# Shaping a minibinder for a folate pathway kinase

Our target is 2-amino-4-hydroxy-6-hydroxymethyldihydropteridine diphosphokinase, an enzyme of folate synthesis, from a gammaproteobacterium. The site lies toward the C-terminal end of the sequence shown, where a pair of short strands, two helices and their neighboring loops form a mixed hydrophobic and charged surface.

Here is the target: MIPVYVSIGSNVDPEYNVCRAARLLRETFGEVRFSPVYRNPAVGFEGEDFLNLAAAFDSALPVESLLARLRAIEDRCGRRRGRARFAPRTLDLDLLLYGDAVLARDGLVLPRPEILEHAFVLRPLAELAPELTHPVAQRPLRVLWQEFAGRRGEMRPVRLACLEP

And here is our starting minibinder, 69 residues long: MKETKEYKEIKKKFLELLDKMEKFPFLKEISKNFKKIVLEKQPNLEELEEFYKSFLKMYKKELEREKKQ

Co-folded model of the target and the binder:
């Protein structure tokens, strides 16, 4: 079993789609832990604010099979592929960490660089797994968040009953 | 050991980038550790290019944060 961490984001009916994604993740992968949820402004275009959070689960799947499962969940939540690439995003599921894997192939980069680039990725992940070491930095995520100083962007906590035990 | 001219060029640029990134406290450990990976594991051309783009983006964001402080 490999510990897996995923970023979840939505700015189209985001409470509904995050809750639906959570249900599908549990159906697909079993026991899943979720971080606190944050609302933050859409970056780079007009649109609804995003809800962002992180999820963690264990999997025996190879990384390619895992990505296919995540893509299938995105498709079921109505992600527009093809011509609608610049449309608002119904649901994004991004693989952040796959154990301690360090790899780059076919457009996949692990550890996902966005972990160290965006507060809306790092904060939920660090709250979910504060003592987890980043596979390349070899530093706890809690420490990386403390040093990130990513307070800008007005991340507001949001409570979703569907994510509660 | 027959590295192409293209491979040698990107490897040199990446190592130079990692040296620059090491000067930033937030990026110090990831840069140091990844430099070891490049030198010891010798990623293939595709991997090296994808990692290079990723690290370059990270470096540019840190530069922006420094300018705003």
């Amino acid at each position: 079993m490999i510990p897996v961490y995923v970023s979840i984001g939505s700015n189209v009916d985001p409470e509904y789609n995050v809750c639906r994604a959570a249900r599908l993740l549990r159906e697909t992968f079993g026991e899943v832990r979720f971080s606190p949820v944050y609302r933050n402004p859409a970056v780079g275009f007009e649109g609804e604010d995003f809800l962002n959070l992180a999820a963690a689960f264990d999997s025996a799947l190879p990384v390619e099979s895992l990505l296919a499962r995540l893509r299938a969940i995105e498709d079921r939540c109505g992600r527009r592929r093809g011509r609608a690439r610049f449309a608002p995003r119904t649901l994004d599921l991004d693989l952040l960490l796959y154990g301690d894997a360090v790899l780059a192939r076919d457009g996949l980069v692990l550890p996902r660089p966005e972990i160290l680039e965006h507060a809306f990725v790092l904060r939920p992940l660090a709250e979910l797994a504060p003592e987890l070491t980043h596979p390349v930095a070899q530093r706890p995520l809690r420490v990386l968040w403390q040093e990130f100083a990513g307070r800008r962007g007005e991340m507001r906590p949001v409570r979703l009953a569907c994510l509660e035990p | 050991m027959k590295e192409t001219k293209e491979y040698k060029e990107i490897k040199k640029k990446f190592l130079e980038l990692l040296d620059k990134m090491e000067k930033f406290p937030f990026l110090k450990e990831i840069s140091k550790n990844f430099k070891k990976i490049v030198l010891e594991k010798q990623p293939n051309l595709e991997e090296l290019e994808e990692f290079y783009k990723s690290f370059l983006k990270m470096y540019k964001k840190e530069l922006e944060r420094e300018k705003k402080q």

Nothing here was measured; both the structures and the effects on binding are computed. The binder faces the site with its second and third helices. Each trial mutates the best design so far and is compared with it. Binder residues are numbered below 70, while every target residue we discuss is above 100.

## Helix 2 and the target's helices

Trial 1 is Phe26Met+Phe51Leu, and computed binding goes down sharply. In the starting design, Phe26 on helix 2 lies against the target's Leu116, Leu144, Glu147 and Phe148, while Phe51 on helix 3 covers Val102, Leu103, Ala104 and Val109. With both rings gone, the binder cannot be placed reliably, and we cannot divide the blame between them.

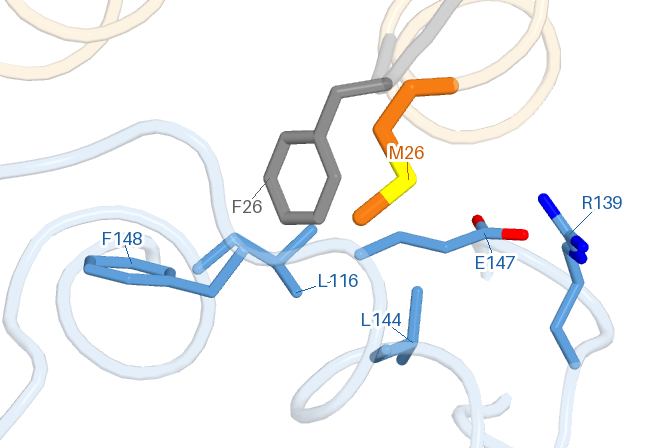
Phe26Met near the target's Leu116, Leu144, Glu147 and Phe148, with the old side chain gray, the new one orange and target residues blue. The close-ups each come from a single predicted structure, whose polar contacts are dashed; a bond that most other predictions lack is treated as absent in the text.

In trial 2, Leu27Trp is predicted to be very damaging. Leu27, on helix 2, has no lasting contact with the target, whereas tryptophan reaches Leu116. But the binder's Ile30 and Asn33 leave the target's Val136, and Asn33 loses its hydrogen bond there. Despite new contacts elsewhere, this design seems to accommodate the large ring at the expense of its existing fit.

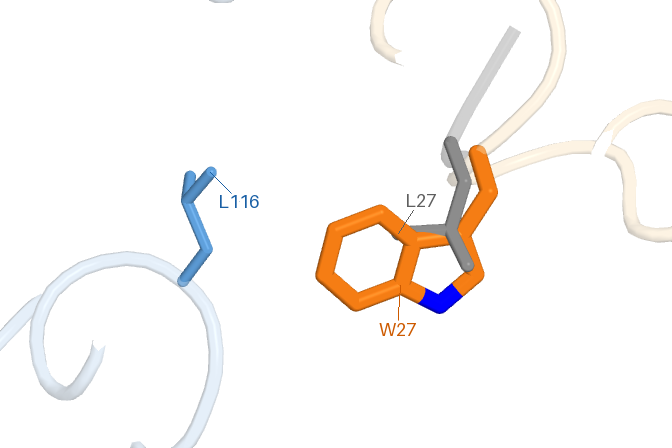
Leu27Trp beside the target's Leu116.

## Helix 3 and the target's strands

Trial 3, Glu50Pro+Phe51Met, gives a much poorer predicted binder. Glu50 normally rests on the target's Ala104 and Arg105 and hydrogen-bonds to the Gly107 backbone, but this variant has no trustworthy placement. Proline may disturb helix 3, although the loss of the neighboring ring could matter too.

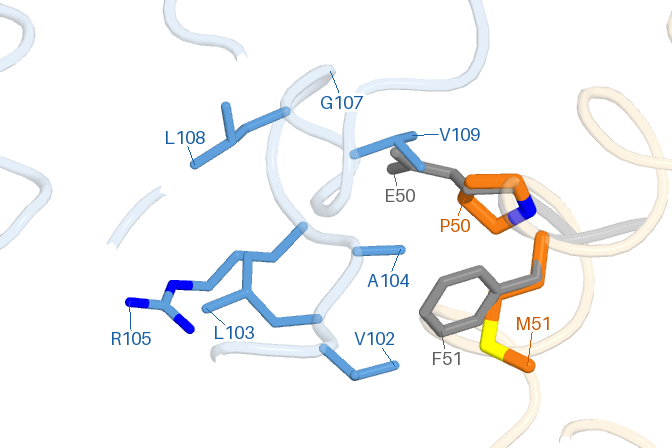
Glu50Pro+Phe51Met laid onto the earlier design's pose, near the target's Val102 through Arg105 and Gly107 through Val109.

With Phe26Tyr+Phe51Met, trial 4, computed binding falls steeply. Tyrosine adds a hydroxyl to the ring by the target's helices, and methionine replaces the ring on its strands. Again the binder's position is uncertain, so contacts offer no explanation. We keep the starting design.

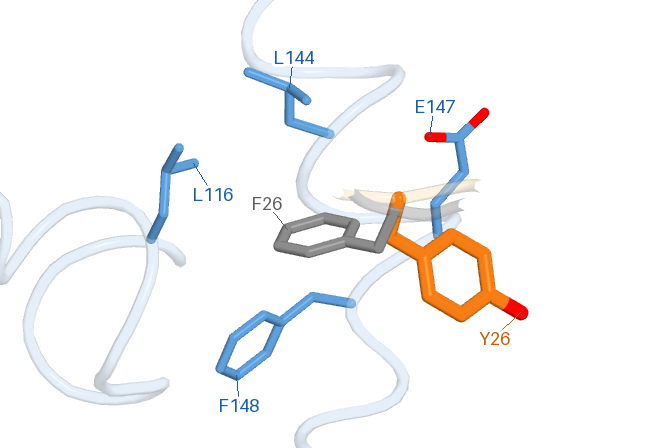
Phe26Tyr laid onto the earlier design's pose, among the target's Leu116, Leu144, Glu147 and Phe148.

Trial 5 is Glu50Thr, which is predicted to be tolerated. Threonine still touches the target's Ala104 and Arg105 but gives up the Gly107 hydrogen bond. Meanwhile, the binder's Glu46 is no longer close to the similarly charged Asp106. The loss and the relief may cancel, and we retain Glu50.

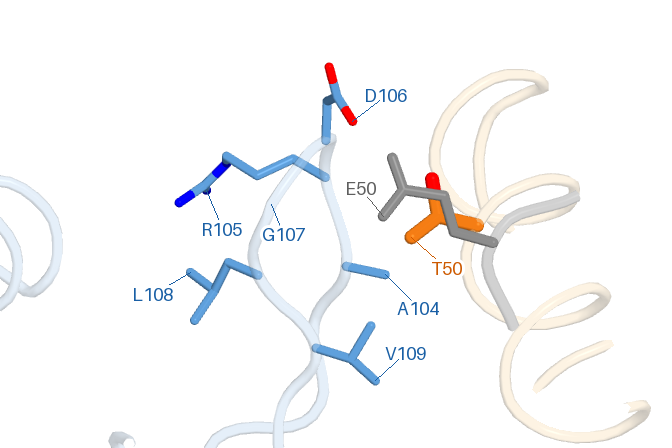
Glu50Thr beside the target's Ala104, Arg105 and Gly107.

In trial 6, Glu50Ile is predicted to be advantageous. Like threonine, isoleucine keeps the Ala104 and Arg105 contacts, drops the hydrogen bond and leaves Glu46 clear of Asp106. Since the partners are the same, the benefit may come from greater hydrophobic surface or a better fit to helical structure. This becomes the best design so far.

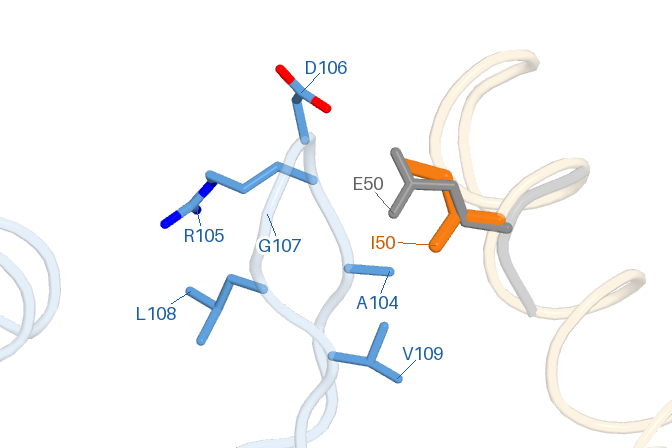
Glu50Ile beside the target's Ala104, Arg105 and Gly107.

Trial 7, Glu47Phe+Phe51Tyr, gives a better predicted binder. Glu47, on helix 3, had touched Ala104 and hydrogen-bonded to its backbone. Now the binder shifts, and Phe47 takes over the target's hydrophobic patch of Val102, Leu103, Ala104 and Val109. Tyr51 moves along to lie against Val109, Pro113 and Val136, with a hydrogen bond to the Pro111 backbone.

The binder's Asn44 takes up the bond to Ala104, and Asn33 gains Ala137 and Gln138, while Phe26 leaves Leu116 and Leu144. The two rings appear to share the surface well, though neither can be credited alone. Both are carried forward.

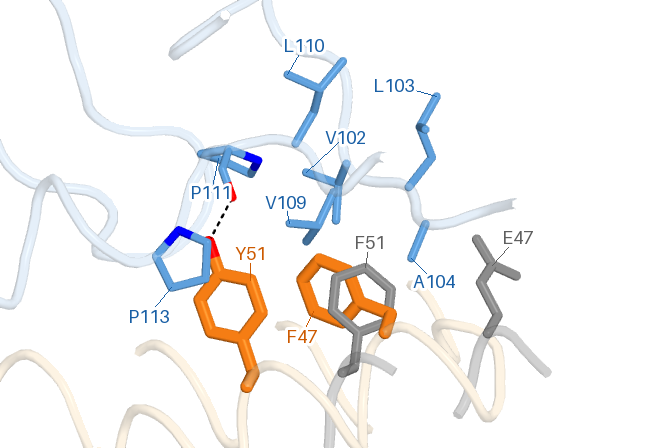
Glu47Phe+Phe51Tyr against the target's Val102, Leu103, Ala104, Val109, Pro111 and Pro113.

## The loops and the middle of the interface

Trial 8 is Phe26Met alone, and it is predicted to be severely damaging. In the shifted arrangement, Phe26 contacts the target's Glu147, Phe148 and Arg151. Methionine reaches only Ala149, and the binder's Asn33 and Tyr51 lose Gln138 and Val136, respectively. The flexible side chain apparently offers too little in exchange for the ring's packing.

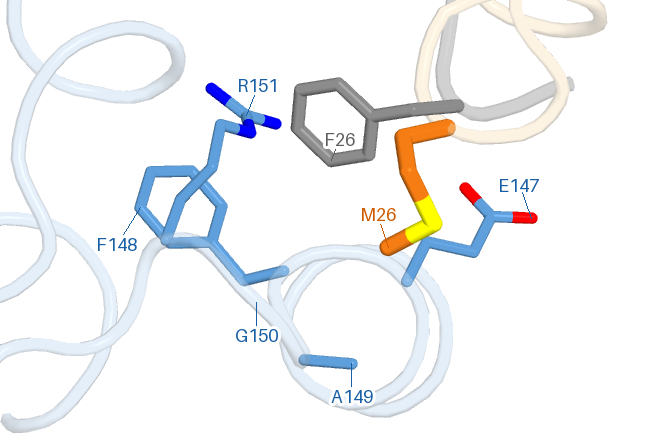
Phe26Met beside the target's Glu147 through Arg151.

In trial 9, Asn33Phe, computed binding goes down. Asn33, on helix 2, touches the target's Ala137 and Gln138 and hydrogen-bonds to the Ala137 backbone. Phenylalanine keeps both neighbors but cannot make that bond. Although the binder's Ile30 gains packing, the result suggests that this loop prefers a polar partner here.

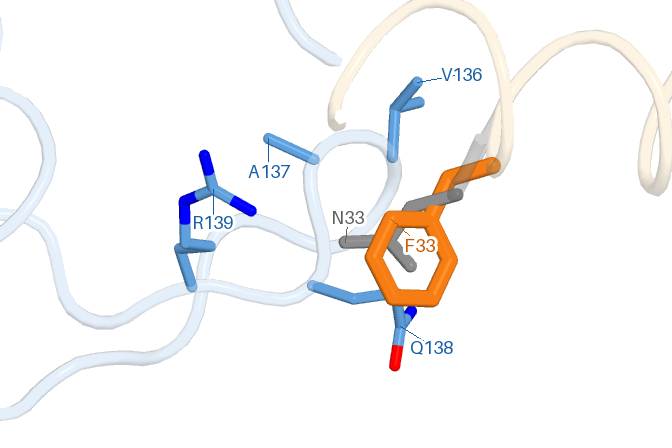
Asn33Phe along the target's loop from Val136 to Arg139.

Tyr51Arg, trial 10, is a poorer predicted binder. Arginine preserves the hydrogen bond to the target's Pro111 and still touches Pro113, but loses Val109 and Val136. The binder's Ser54 and Phe55 also come away from Pro113 and Leu116. So the bond alone seems insufficient, and a ring probably suits these hydrophobic surroundings better than a charged chain.

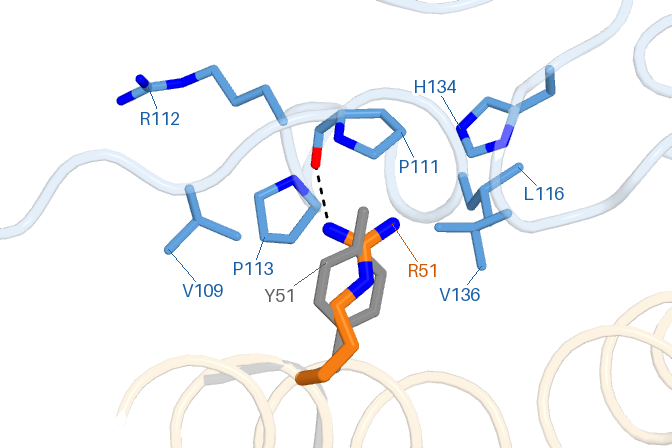
Tyr51Arg among the target's Val109, Pro111, Pro113 and Val136.

With Phe26His+Glu29Asp in trial 11, computed binding drops a long way. Histidine only grazes the target's Glu147 and Arg151 and loses Phe148. On the same helix, Asp29 keeps the contact with Arg139 and adds a salt bridge, but sits near the negative Glu147. Weaker packing and repulsion could each contribute; the salt bridge does not rescue the pair.

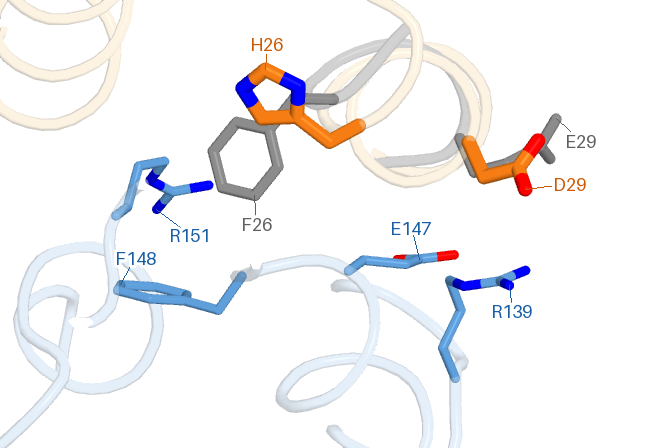
Phe26His+Glu29Asp near the target's Arg139, Glu147, Phe148 and Arg151.

Trial 12, Ile30Thr+Ser54Asp, is predicted to be damaging. Ile30 rests on the target's Leu144, whereas the smaller threonine merely brushes its surroundings. On helix 3, Ser54 touches Pro113 and hydrogen-bonds to Glu117. Aspartate loses that bond and brings negative charge close to Glu114 and Glu117, while the binder's Lys57 loses its salt bridge to Glu117. Either mutation could be responsible.

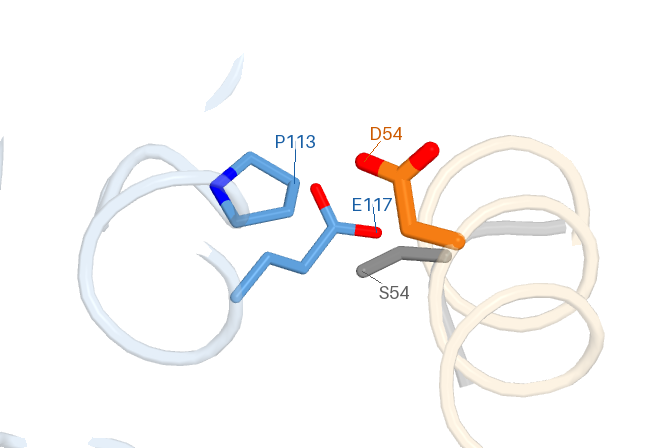
Ser54Asp beside the target's Pro113 and Glu117.

In trial 13, Phe55His makes a poorer predicted binder. Phe55, on helix 3, lies against the target's Leu116, and histidine holds no consistent contact. The binder's Phe47 also slips off Leu103 and Val109. A smaller, more polar ring probably supports this hydrophobic region less well.

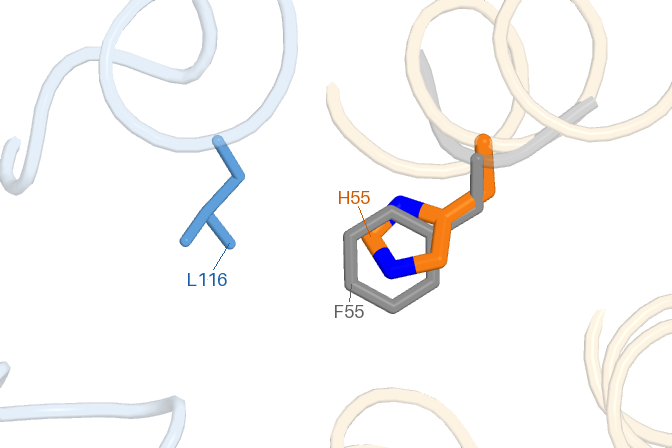
Phe55His near the target's Leu116.

## The two ends and the surface between

Trial 14 is Phe26Asp+Ile50Tyr, and computed binding is essentially unchanged. Aspartate gives up Glu147 and Phe148, but touches the target's Gly150 and Arg151 and hydrogen-bonds to the Gly150 backbone. At the other end, Tyr50 keeps the Val109 contact that Ile50 now makes and adds Gly107. These new interactions may compensate for the missing ring, so phenylalanine is not the only workable residue at 26. We do not adopt the pair.

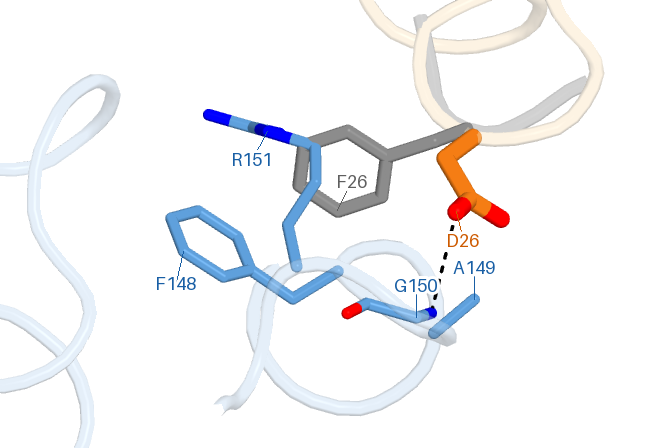
Phe26Asp near the target's Phe148 through Arg151, with the old binder laid onto the new pose.

For trial 15, Phe26Trp+Ser54Tyr, computed binding goes down. Tryptophan retains the target's Phe148 and Arg151 but loses Glu147. Tyr54 spreads over Pro113, Glu114 and Glu117, hydrogen-bonding to Glu114 instead of Glu117. The added bulk may be awkward, but the contacts do not clearly explain the decline.

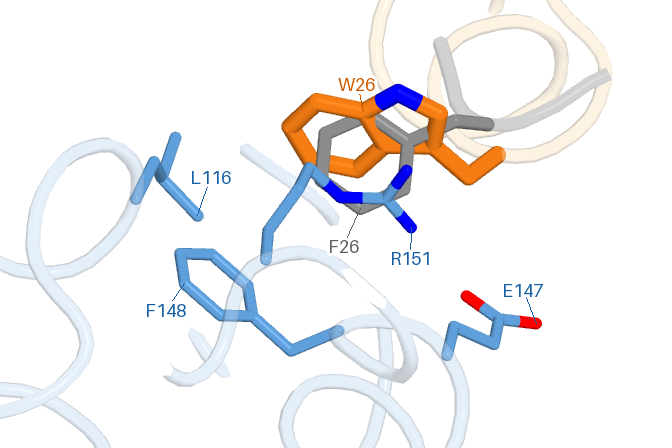
Phe26Trp near the target's Leu116, Glu147, Phe148 and Arg151.

Met58Leu, trial 16, is predicted to be tolerated. Methionine, on helix 3, touches the target's Leu116 and Glu117, and leucine keeps only Glu117. Reaching Leu116 from here seems to matter little, and Met58 stays.

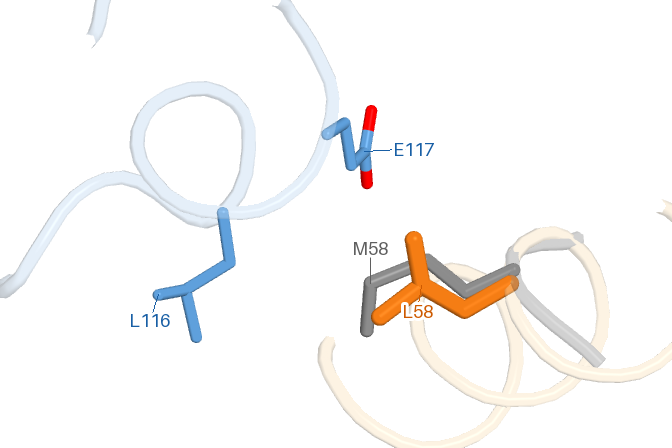
Met58Leu beside the target's Leu116 and Glu117.

In trial 17, Phe47Leu+Ile50Tyr leaves computed binding about level. Leucine keeps the target's Leu103 and Ala104 but loses Val102 and Val109. Tyr50 holds Val109, reaches Gly107 and hydrogen-bonds to its backbone, perhaps offsetting the smaller side chain at 47. The best design so far is unchanged.

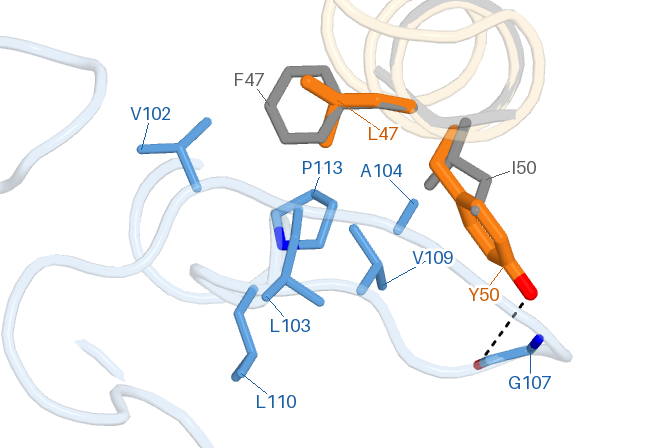
Phe47Leu+Ile50Tyr against the target's Val102, Leu103, Ala104, Gly107 and Val109.

Trial 18 is Leu27Trp, and it is predicted to be advantageous. As in trial 2, tryptophan reaches the target's Leu116 from a position that had no stable contact. This time the binder's Phe26 gains Leu144, Ile30 gains Leu116 and Ala137, and Asn33 keeps its hydrogen bond, although Tyr51 leaves Val136 and Met58 leaves Leu116. The shift accompanying the helix 3 mutations may have made room for the ring. We keep it, and see that one mutation can have opposite effects in different designs.

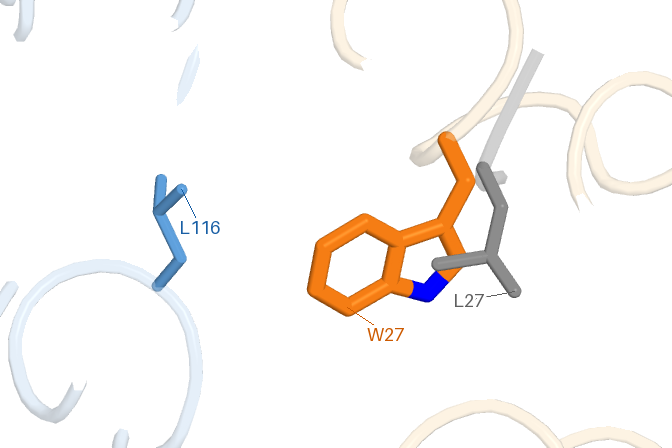
Leu27Trp beside the target's Leu116.

## What this target wants

The best design overall carries Leu27Trp+Glu47Phe+Glu50Ile+Phe51Tyr. It is a much better predicted binder than the start, with a confidently modelled interface.

Here is its sequence: MKETKEYKEIKKKFLELLDKMEKFPFWKEISKNFKKIVLEKQPNLEFLEIYYKSFLKMYKKELEREKKQ

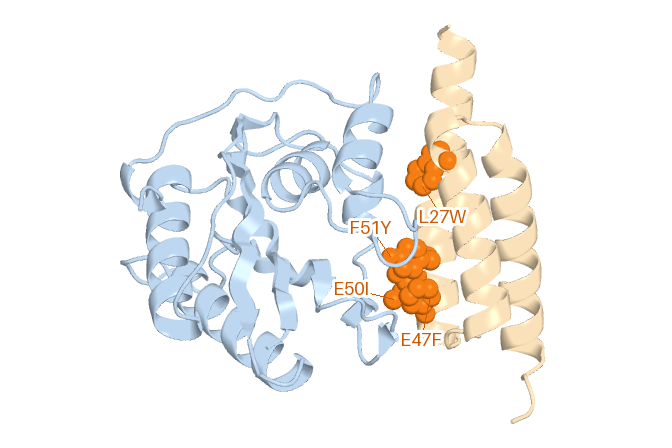
The whole final complex, with the target pale blue, the binder pale orange and the side chains that differ from the start as orange spheres.

The predictions favor hydrophobic cover for the target's strands, supplied by the binder's Phe47 and Ile50, with Tyr51 combining ring packing and a hydrogen bond to the Pro111 backbone. Around the target's Leu116 they favor Phe55 and, once helix 3 carries those mutations, Trp27, with Ile30 alongside. Phenylalanine remains the best supported choice at 26, against Leu144, Glu147, Phe148 and Arg151, although aspartate is tolerated together with Tyr50. Position 58 accepts methionine or leucine.

Among polar contacts, the predictions favor keeping the binder's Asn33 at the Ala137 backbone, and Ser54 and Lys57 at Glu117. They argue against methionine at 26, phenylalanine at 33, arginine at 51 and histidine at 55. More tentatively, since these appear only in pairs, they discourage histidine at 26, proline at 50, a shorter polar residue at 30, and negative charge facing the target's Glu114 and Glu117.